# Reading an antibody interface on a Bacteroides sialidase

The surface this antibody covers is made mostly of loops, with prolines and aromatic rings set among polar side chains and exposed backbone. It belongs to a sialidase family protein from Bacteroides, shown here as what may be a single domain.

Target sequence: RQGGINVDDQEAGEAIQGEGAQPILAIQPSILKHKDGRLQVLCRTRNAKIATSWSSDNGETWSKVTLSNVPNNNSGTDAVTMSDGRHILIYNHFSTLPGTPKGPRTPLCIAISEDGINWKPILTLEDSPISQYSYPSIIQGKDGKLHAIYTWRRQRIKYTEIDLSKFK

Starting antibody Fv: VH: EVQLQQSGPELVKPGASVKMSCKASGYTSTEYGFNWVKQSHGKSLEWIGRIGLKDGITFYNQKFKGKATLTVDKSSRTAHMELRSLTSADSALYFCVRSSFDGPILEEYWGQGTTVTVSS VL: DILLTQSPAILSVSPGERVSFSCRASQSVFKNLHWYQQRTNGSPRLVIKYASILESGIPSRFSGSGSGTDFTLSINSVESEDIADYYCQQPSVVPLTFGGGTKLEIK

Computed backbone of the complex, before any changes:
């Protein structure tokens, strides 16, 4: 069983900024599963913010792609829905300038959301402004902790373990 | 050596429009964008918006939607800003700012500013 | 929008004194904060980028510190050429925003 966002119609997507629409250049989706049964996709963009879309029919159809309020510098992200229903995003907290496909890959942050709309940064994994921290992946393990990996300064893959029971 | 040359001062009447320019010169790639910044009486600085040279993608400060229109001419490496429906509140110094990133490295160049004076 | 609040509005110091400029953000900007110097009739000039990195060509008497919401620019021995307005700016989250500025005067 398959559904999806029509990439041909959505590759140039539309964002309403100012007085007109312009394309949203969204790629590399992550999927969140919401308690109400909806699916949400989050994508990196060239449009300064993470793009999002929703499905209420188990992925058969998706809403028009829009920009969230989460900054994005055209770097890879990952997201996971935890067993308690909270959503976790790992990303670089920086917007890219238009026409500059290479933005800083720093800081590397964790944000949390209950509704997939309002995201709060809760942890900084790396923050050196002269380094790059890229291509994150994150899961929740059976121990209830978050497990993340990412390319560290283009030198190695770094692993970290995050225990959210220490956050409110 | 990168330099930004902005167009000269403008004296205009209320209700009119003005279009100013910002030309980048020197050896450089096209992997950069232009930001525009308003400096008002009292010296406050406000970001108006930005536009990419290569792709023309804009992002406007909501405060300036409908007031400012940003365009670029890639072949001449010139950015333009048009301000419409001018009032005395638009009298200010307007800077263009060329910005580029190479990984974590930021390069940023400011123009000399264009003064706009709106008088009856 | 991220509000940047600079204090004080005016700093008056004698030559050779140490001076500090404060910038407070309404929400965390991590280390994404730049400091600009603008002399009378001049364009803003980048002095400190990413909270603490000195821009090439800026004297070593300038330094920056802070992360999150509270940031400081310091000049450890003020010189007459440092008379200017100083602005903090967050470059990472659109809309980009500036602080209201702090004027440095020499007594």
């Amino acid at each position: 069983r398959q559904g999806g966002i029509n990439v041909d119609d959505q590759e140039a997507g539309e964002a309403i900024q100012g007085e007109g629409a312009q394309p949203i250049l969204a790629i590399q989706p992550s999927i969140l599963k919401h308690k109400d049964g909806r699916l949400q996709v989050l994508c990196r963009t060239r449009n300064a913010k993470i793009a999002t879309s929703w499905s209420s029919d188990n992925g058969e159809t998706w809403s028009k792609v829009t920009l969230s309020n989460v900054p994005n510098n055209n770097s890879g992200t990952d997201a996971v829905t935890m067993s308690d229903g909270r959503h976790i995003l790992i990303y670089n907290h920086f917007s890219t300038l238009p026409g500059t496909p290479k933005g800083p890959r720093t800081p590397l942050c964790i944000a949390i959301s209950e509704d997939g709309i309002n995201w709060k940064p809760i942890l900084t994994l790396e923050d050196s402004p002269i380094s790059q921290y890229s291509y994150p992946s994150i899961i929740q393990g059976k121990d209830g902790k978050l497990h993340a990996i990412y390319t560290w300064r283009r030198q190695r893959i770094k692993y970290t373990e995050i225990d959210l029971s220490k956050f409110k | 050596e990168v330099q930004l040359q902005q167009s000269g001062p403008e004296l205009v009447k209320p209700g009119a429009s003005v279009k100013m320019s910002c030309k980048a010169s020197g050896y450089t790639s096209t992997e950069y964008g232009f930001n525009w910044v308003k400096q008002s009486h009292g010296k406050s600085l406000e970001w108006i918006g930005r536009i990419g040279l290569k792709d023309g993608i804009t992002f406007y400060n909501q405060k300036f939607k409908g007031k400012a229109t940003l365009t670029v001419d890639k072949s001449s490496r010139t950015a333009h800003m048009e301000l419409r429906s001018l009032t005395s509140a638009d009298s200010a110094l307007y800077f263009c700012v060329r910005s580029s990133f190479d990984g974590p490295i930021l390069e940023e160049y400011w123009g000399q500013g264009t003064t706009v004076t709106v008088s009856s | 929008d991220i509000l940047l609040t600079q204090s004080p509005a005016i700093l008056s110091v004698s030559p050779g004194e140490r001076v500090s400029f404060s910038c407070r953000a309404s929400q965390s900007v991590f280390k994404n904060l730049h400091w600009y110097q603008q002399r009378t009739n001049g364009s803003p000039r980048l002095v400190i980028k990413y909270a603490s990195i000195l821009e090439s060509g800026i004297p070593s008497r300038f330094s920056g510190s802070g992360s999150g919401t509270d940031f400081t620019l310091s000049i450890n021995s003020v010189e007459s050429e440092d008379i200017a307005d100083y602005y903090c700016q967050q470059p990472s989250v659109v809309p980009l925003t500036f602080g209201g500025g702090t004027k440095l005067e020499i007594k």

Numbering runs sequentially along each chain, without a standard antibody scheme. All structures and binding effects here are computed predictions, not experimental observations. Each trial modifies the current lead, initially the starting Fv, and is compared with it.

## Trial 1: heavy-chain Asp55Leu and Gly103Ser

What happens with Asp55Leu in CDR-H2 and Gly103Ser in CDR-H3?

Prediction: The pair is predicted to impair binding severely. Heavy-chain Asp55 hydrogen-bonds to the backbone of target Gly99, which a leucine side chain cannot do, while heavy-chain Gly103 only grazes the target. The variant cannot be placed reliably, so either change could be responsible.

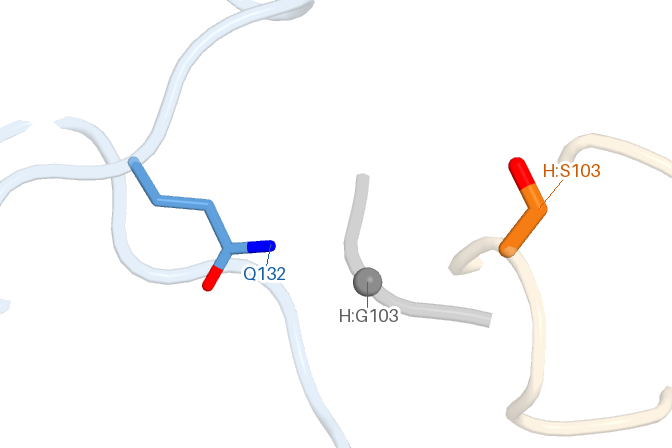
Heavy-chain Gly103Ser near target Gln132, overlaid on the earlier pose, with the old residue gray, the new one orange and the target blue. Dashes in these pictures mark polar contacts in a single prediction; the description keeps to bonds found in a majority of the models.

## Trial 2: heavy-chain Glu31Leu and Ser100Gly

How do Glu31Leu in CDR-H1 and Ser100Gly in CDR-H3 fare?

Prediction: Modelled affinity decreases sharply. Heavy-chain Glu31 rests against target Pro101, whereas leucine merely brushes Gly99. Glycine gives up serine's light touch on target Thr100. Heavy-chain Arg50 and Thr58 also lose contacts with target Leu97 and Gln22, respectively, suggesting that the disturbance spreads.

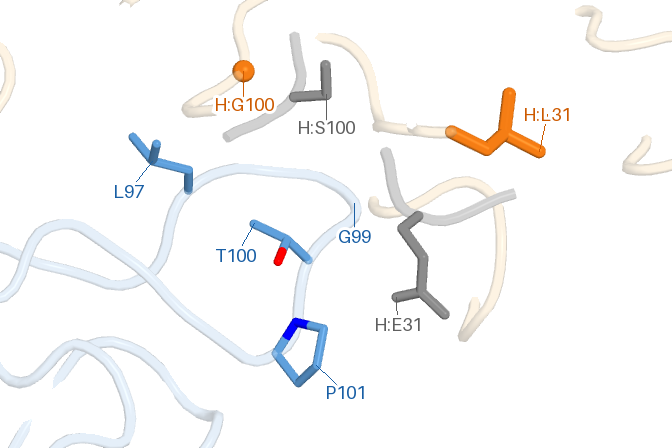
Heavy-chain Glu31Leu and Ser100Gly with target Leu97, Gly99, Thr100 and Pro101.

## Trial 3: heavy-chain Asp55Glu and light-chain Phe30Ser

What follows from Asp55Glu in CDR-H2 with Phe30Ser in CDR-L1?

Prediction: The variant is far less likely to bind, by the model. Light-chain Phe30 lies against target His93, Pro107, Cys109 and Thr124, a patch serine is probably too small to cover. Glutamate keeps aspartate's charge but may overshoot the hydrogen bond to target Gly99. No dependable pose emerges to test either idea.

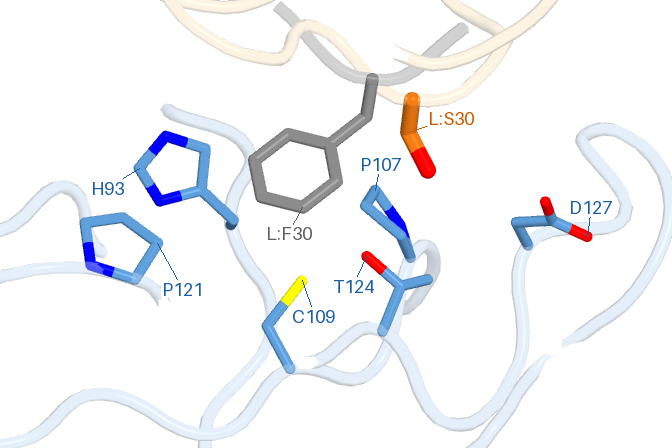
Light-chain Phe30Ser with target His93, Pro107, Cys109 and Thr124.

## Trial 4: heavy-chain Tyr32Phe and light-chain Val93Ile

What do Tyr32Phe in CDR-H1 and Val93Ile in CDR-L3 do?

Prediction: Together they are predicted to strengthen binding, and both enter the current lead. The longer light-chain Ile93 keeps valine's contact with target Pro71 and also reaches His93. Heavy-chain residue 32 stays peripheral with or without its hydroxyl.

The pose shifts too. Heavy-chain Arg50 gains a hydrogen bond to the target's Leu97 backbone, while heavy-chain Phe101 and Ile105 meet target Pro98 and Ile130, respectively. The benefit may come from this wider reseating.

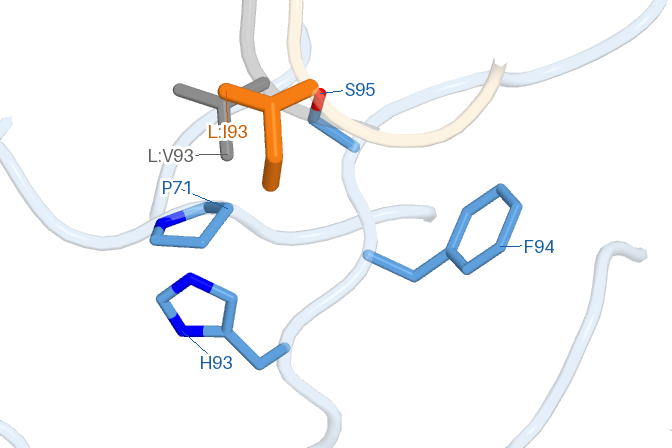
Light-chain Val93Ile with target Pro71 and His93.

## Trial 5: heavy-chain Gly33Glu and Phe101Asn

Where do Gly33Glu in CDR-H1 and Phe101Asn in CDR-H3 take the design?

Prediction: The predicted effect is strongly negative, with no credible pose. Heavy-chain Gly33 makes a backbone-to-backbone hydrogen bond with target Pro98, an approach that glutamate may crowd. Asparagine also removes the ring that covers target Pro98, Gly103 and Pro104.

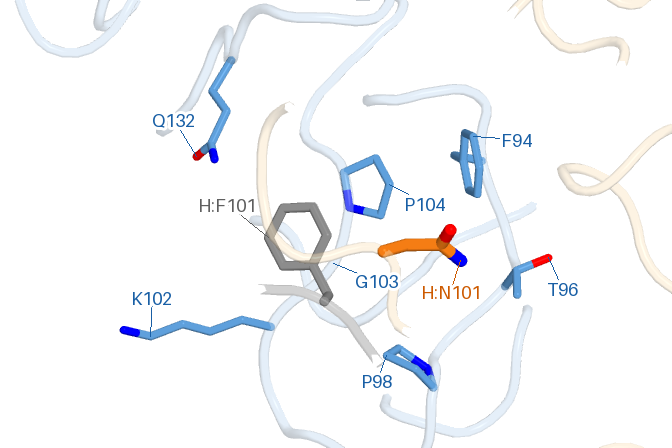
Heavy-chain Phe101Asn, overlaid on the earlier pose, with target Pro98, Gly103 and Pro104.

## Trial 6: heavy-chain Gly33Asn and light-chain Phe30Ile

What about Gly33Asn in CDR-H1 with Phe30Ile in CDR-L1?

Prediction: Computed affinity decreases steeply, and the antibody's placement is uncertain. Even a neutral side chain may obstruct the backbone bond to target Pro98. Isoleucine is hydrophobic, but lacks the flat face that phenylalanine offers target His93 and Pro107.

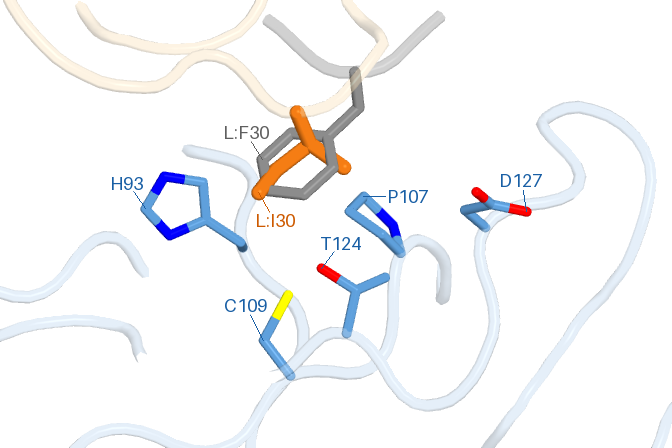
Light-chain Phe30Ile with target His93, Pro107, Cys109 and Thr124.

## Trial 7: heavy-chain Gly33Asp and light-chain Ser92Arg

How does the model judge Gly33Asp in CDR-H1 with Ser92Arg in CDR-L3?

Prediction: The pair is predicted to weaken binding greatly, leaving no trustworthy pose. Light-chain Ser92 sits against target Phe94 and hydrogen-bonds through its backbone to Ser95 and Thr96, where a long, charged arginine may fit badly. Replacing heavy-chain Gly33 again accompanies a collapse, which suggests tight space, although that change is never tested alone.

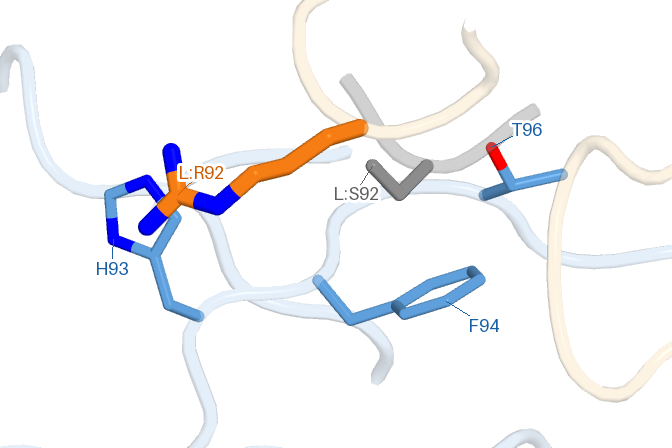
Light-chain Ser92Arg, overlaid on the earlier pose, with target His93, Phe94 and Thr96.

## Trial 8: heavy-chain Thr58Asp and Ser100Asn

What comes of Thr58Asp in CDR-H2 and Ser100Asn in CDR-H3?

Prediction: Modelled binding is essentially unchanged, and the current lead stays. Aspartate turns a glancing contact with target Gln22 into backbone and side-chain hydrogen bonding, while asparagine, like serine, only skims target Pro98. The new bonds may simply replace bonds to water.

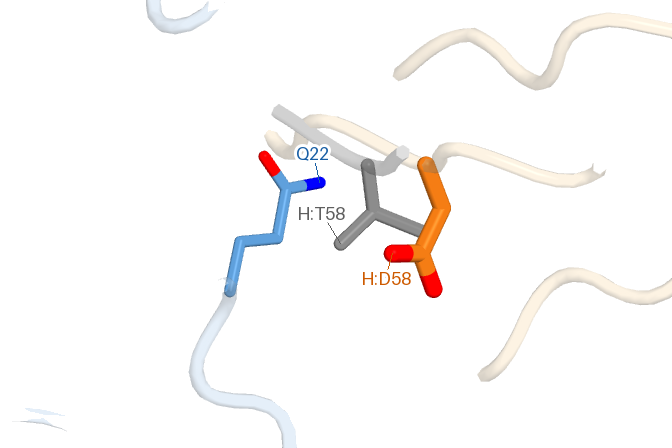
Heavy-chain Thr58Asp with target Gln22.

## Trial 9: heavy-chain Ile57Phe and Phe101Trp

What is the effect of Ile57Phe in CDR-H2 with Phe101Trp in CDR-H3?

Prediction: Predicted affinity increases, and both substitutions are carried forward. Heavy-chain residue 57 trades contact with target Arg46 for Leu25, a natural hydrophobic partner for a ring. Tryptophan keeps target Pro104 but no longer packs against Pro98 or Gly103. The contacts alone do not explain the gain or assign the credit.

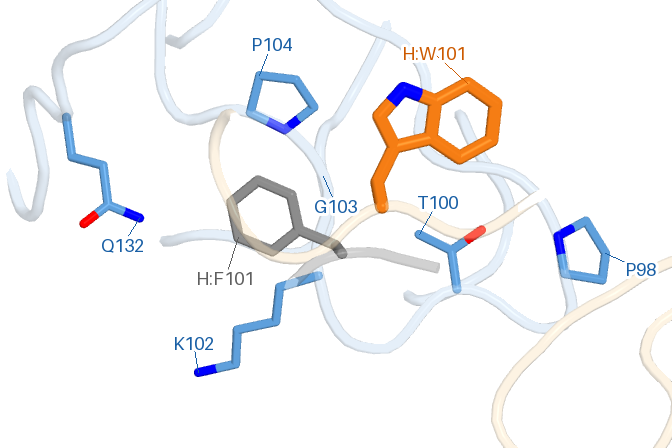
Heavy-chain Phe101Trp with target Pro98, Lys102, Gly103 and Pro104.

## Trial 10: heavy-chain Gly103Leu and light-chain Asn32Leu

How does the design respond to Gly103Leu in CDR-H3 and Asn32Leu in CDR-L1?

Prediction: By the model, binding becomes much less likely, and no pose is convincing. Light-chain Asn32 lies against target Phe94, and leucine changes its shape and polarity. Heavy-chain Gly103 has no stable target contact, but its flexibility may help shape the loop.

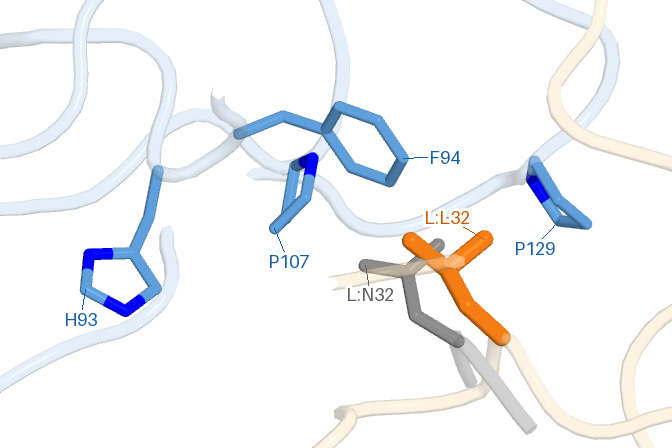
Light-chain Asn32Leu with target His93, Phe94, Pro107 and Pro129.

## Trial 11: light-chain Ser92Leu

What does Ser92Leu in CDR-L3 do alone?

Prediction: It is predicted to improve binding and joins the current lead. Leucine keeps the packing on target Phe94 and the backbone bond to Ser95, adding contact with His93 and a backbone hydrogen bond to Thr96. Nonpolar bulk plausibly suits these neighboring rings.

Light-chain Tyr50 and Val94 gain packing on target Ile130 and Thr96, respectively, while light-chain Asn32 and Ile93 loosen from target Phe94 and His93. Here the net benefit belongs to one substitution.

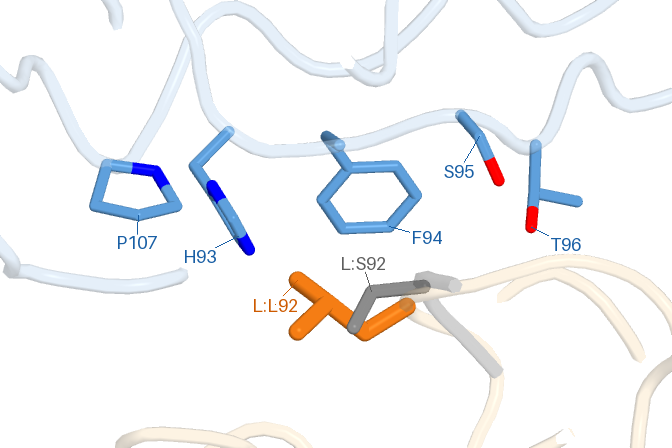
Light-chain Ser92Leu with target His93, Phe94, Ser95 and Thr96.

## Trial 12: heavy-chain Phe57Ile and light-chain Phe30Leu

What results from Phe57Ile in CDR-H2 and Phe30Leu in CDR-L1?

Prediction: A large decrease in affinity is predicted. Heavy-chain Phe57 by now packs against both target Leu25 and Arg46, which isoleucine only grazes. Light-chain Leu30 retains the contact with target Pro107, so the visible loss is at heavy-chain 57, though either missing ring could matter.

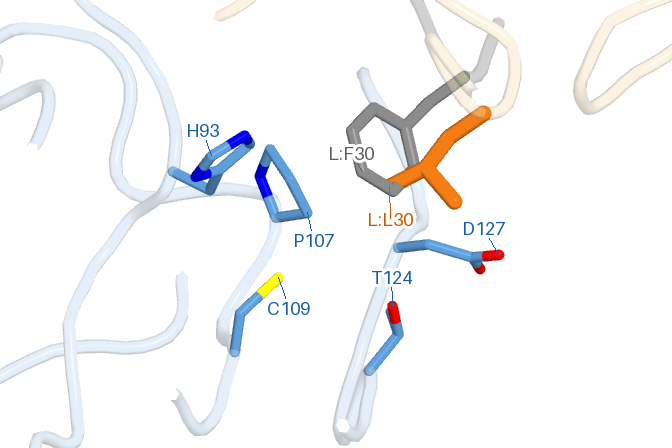
Light-chain Phe30Leu with target His93, Pro107, Cys109 and Thr124.

## Trial 13: heavy-chain Phe32Ser and Ile105Trp

How do Phe32Ser in CDR-H1 and Ile105Trp in CDR-H3 play out?

Prediction: The predicted effect is negative. Heavy-chain Ile105 nestles against target Thr96 and Pro104, whereas tryptophan, perhaps too bulky, finds no lasting contact. Heavy-chain residue 32 remains marginal. The pose shifts, and heavy-chain Ser99 and Trp101 lose packing on target Pro98 and Lys102, respectively.

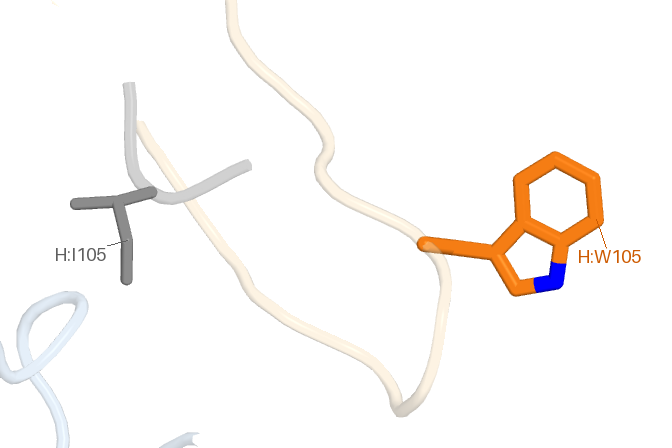
Heavy-chain Ile105Trp, with the old binder overlaid on the new pose and no target residue near enough to draw.

## Trial 14: heavy-chain Phe32Val and Phe59Val

What changes with Phe32Val in CDR-H1 and Phe59Val in CDR-H2?

Prediction: These substitutions are predicted to impair binding. Heavy-chain Phe59 covers target Asn47 and Ala48, which valine seems too short to reach. Light-chain Val94 exchanges target Thr96 for Ala48. Heavy-chain residue 32 still only skims the target, though its ring might support the antibody's own loops.

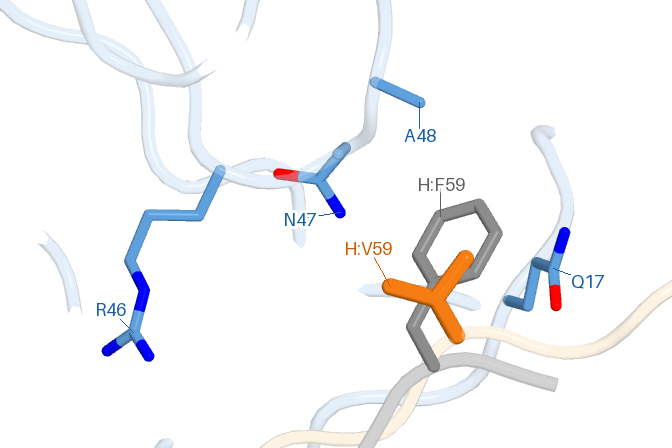
Heavy-chain Phe59Val with target Gln17, Arg46, Asn47 and Ala48.

## Trial 15: heavy-chain Glu31Ala and light-chain Asn32Val

What do we expect from Glu31Ala in CDR-H1 and Asn32Val in CDR-L1?

Prediction: The model predicts much weaker binding. Valine packs more closely on target Phe94 than asparagine does, while alanine loses a faint contact with target Thr100. Heavy-chain Arg50 switches its hydrogen bond from the target's Leu97 backbone to Thr96. Heavy-chain Phe57 and light-chain Tyr50 lose packing on target Arg46 and Ile130, respectively. These mixed changes do not fully explain so large a drop.

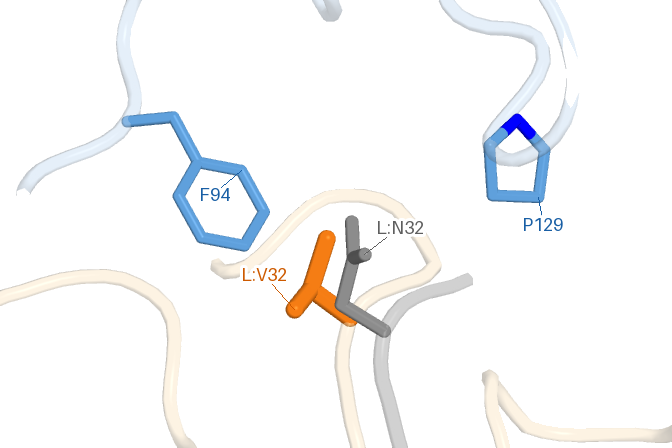
Light-chain Asn32Val with target Phe94 and Pro129.

## The resulting design

The best design comes from trial 11 and carries heavy-chain Tyr32Phe, Ile57Phe and Phe101Trp with light-chain Ser92Leu and Val93Ile. It is predicted to bind far better than the start, with a confidently modelled interface.

Final sequence: VH: EVQLQQSGPELVKPGASVKMSCKASGYTSTEFGFNWVKQSHGKSLEWIGRIGLKDGFTFYNQKFKGKATLTVDKSSRTAHMELRSLTSADSALYFCVRSSWDGPILEEYWGQGTTVTVSS VL: DILLTQSPAILSVSPGERVSFSCRASQSVFKNLHWYQQRTNGSPRLVIKYASILESGIPSRFSGSGSGTDFTLSINSVESEDIADYYCQQPLIVPLTFGGGTKLEIK

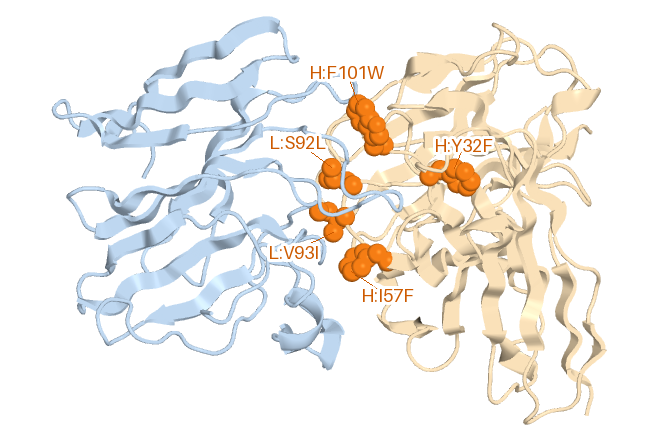
The final complex, with the target pale blue, the binder pale orange and the substituted side chains as orange spheres.

## What this target wants

The predictions favor hydrophobic packing around a core of hydrogen bonds to the target loop from His93 to Pro104. On the light chain, Leu92 against target His93 and Phe94 has the clearest support. The favored design also places light-chain Ile93 on target Pro71, light-chain Phe30 on target Pro107, and light-chain Tyr50 on target Pro129 and Ile130.

On the heavy chain, the predictions favor aromatics at 57 and 59 over target Leu25 and Arg46 to Ala48, tryptophan at 101 beside target Lys102, and isoleucine at 105 against target Thr96 and Pro104. Heavy-chain Gly33 and Arg50 hydrogen-bond to the target backbone, and heavy-chain Asp55 now forms a salt bridge with target Arg46.

The model disfavors side chains at heavy-chain Gly33 and Gly103, loss of the interface's phenylalanine rings, and aliphatic replacements for heavy-chain Glu31 or light-chain Asn32. These cautions all come from paired substitutions, so each remains an inference.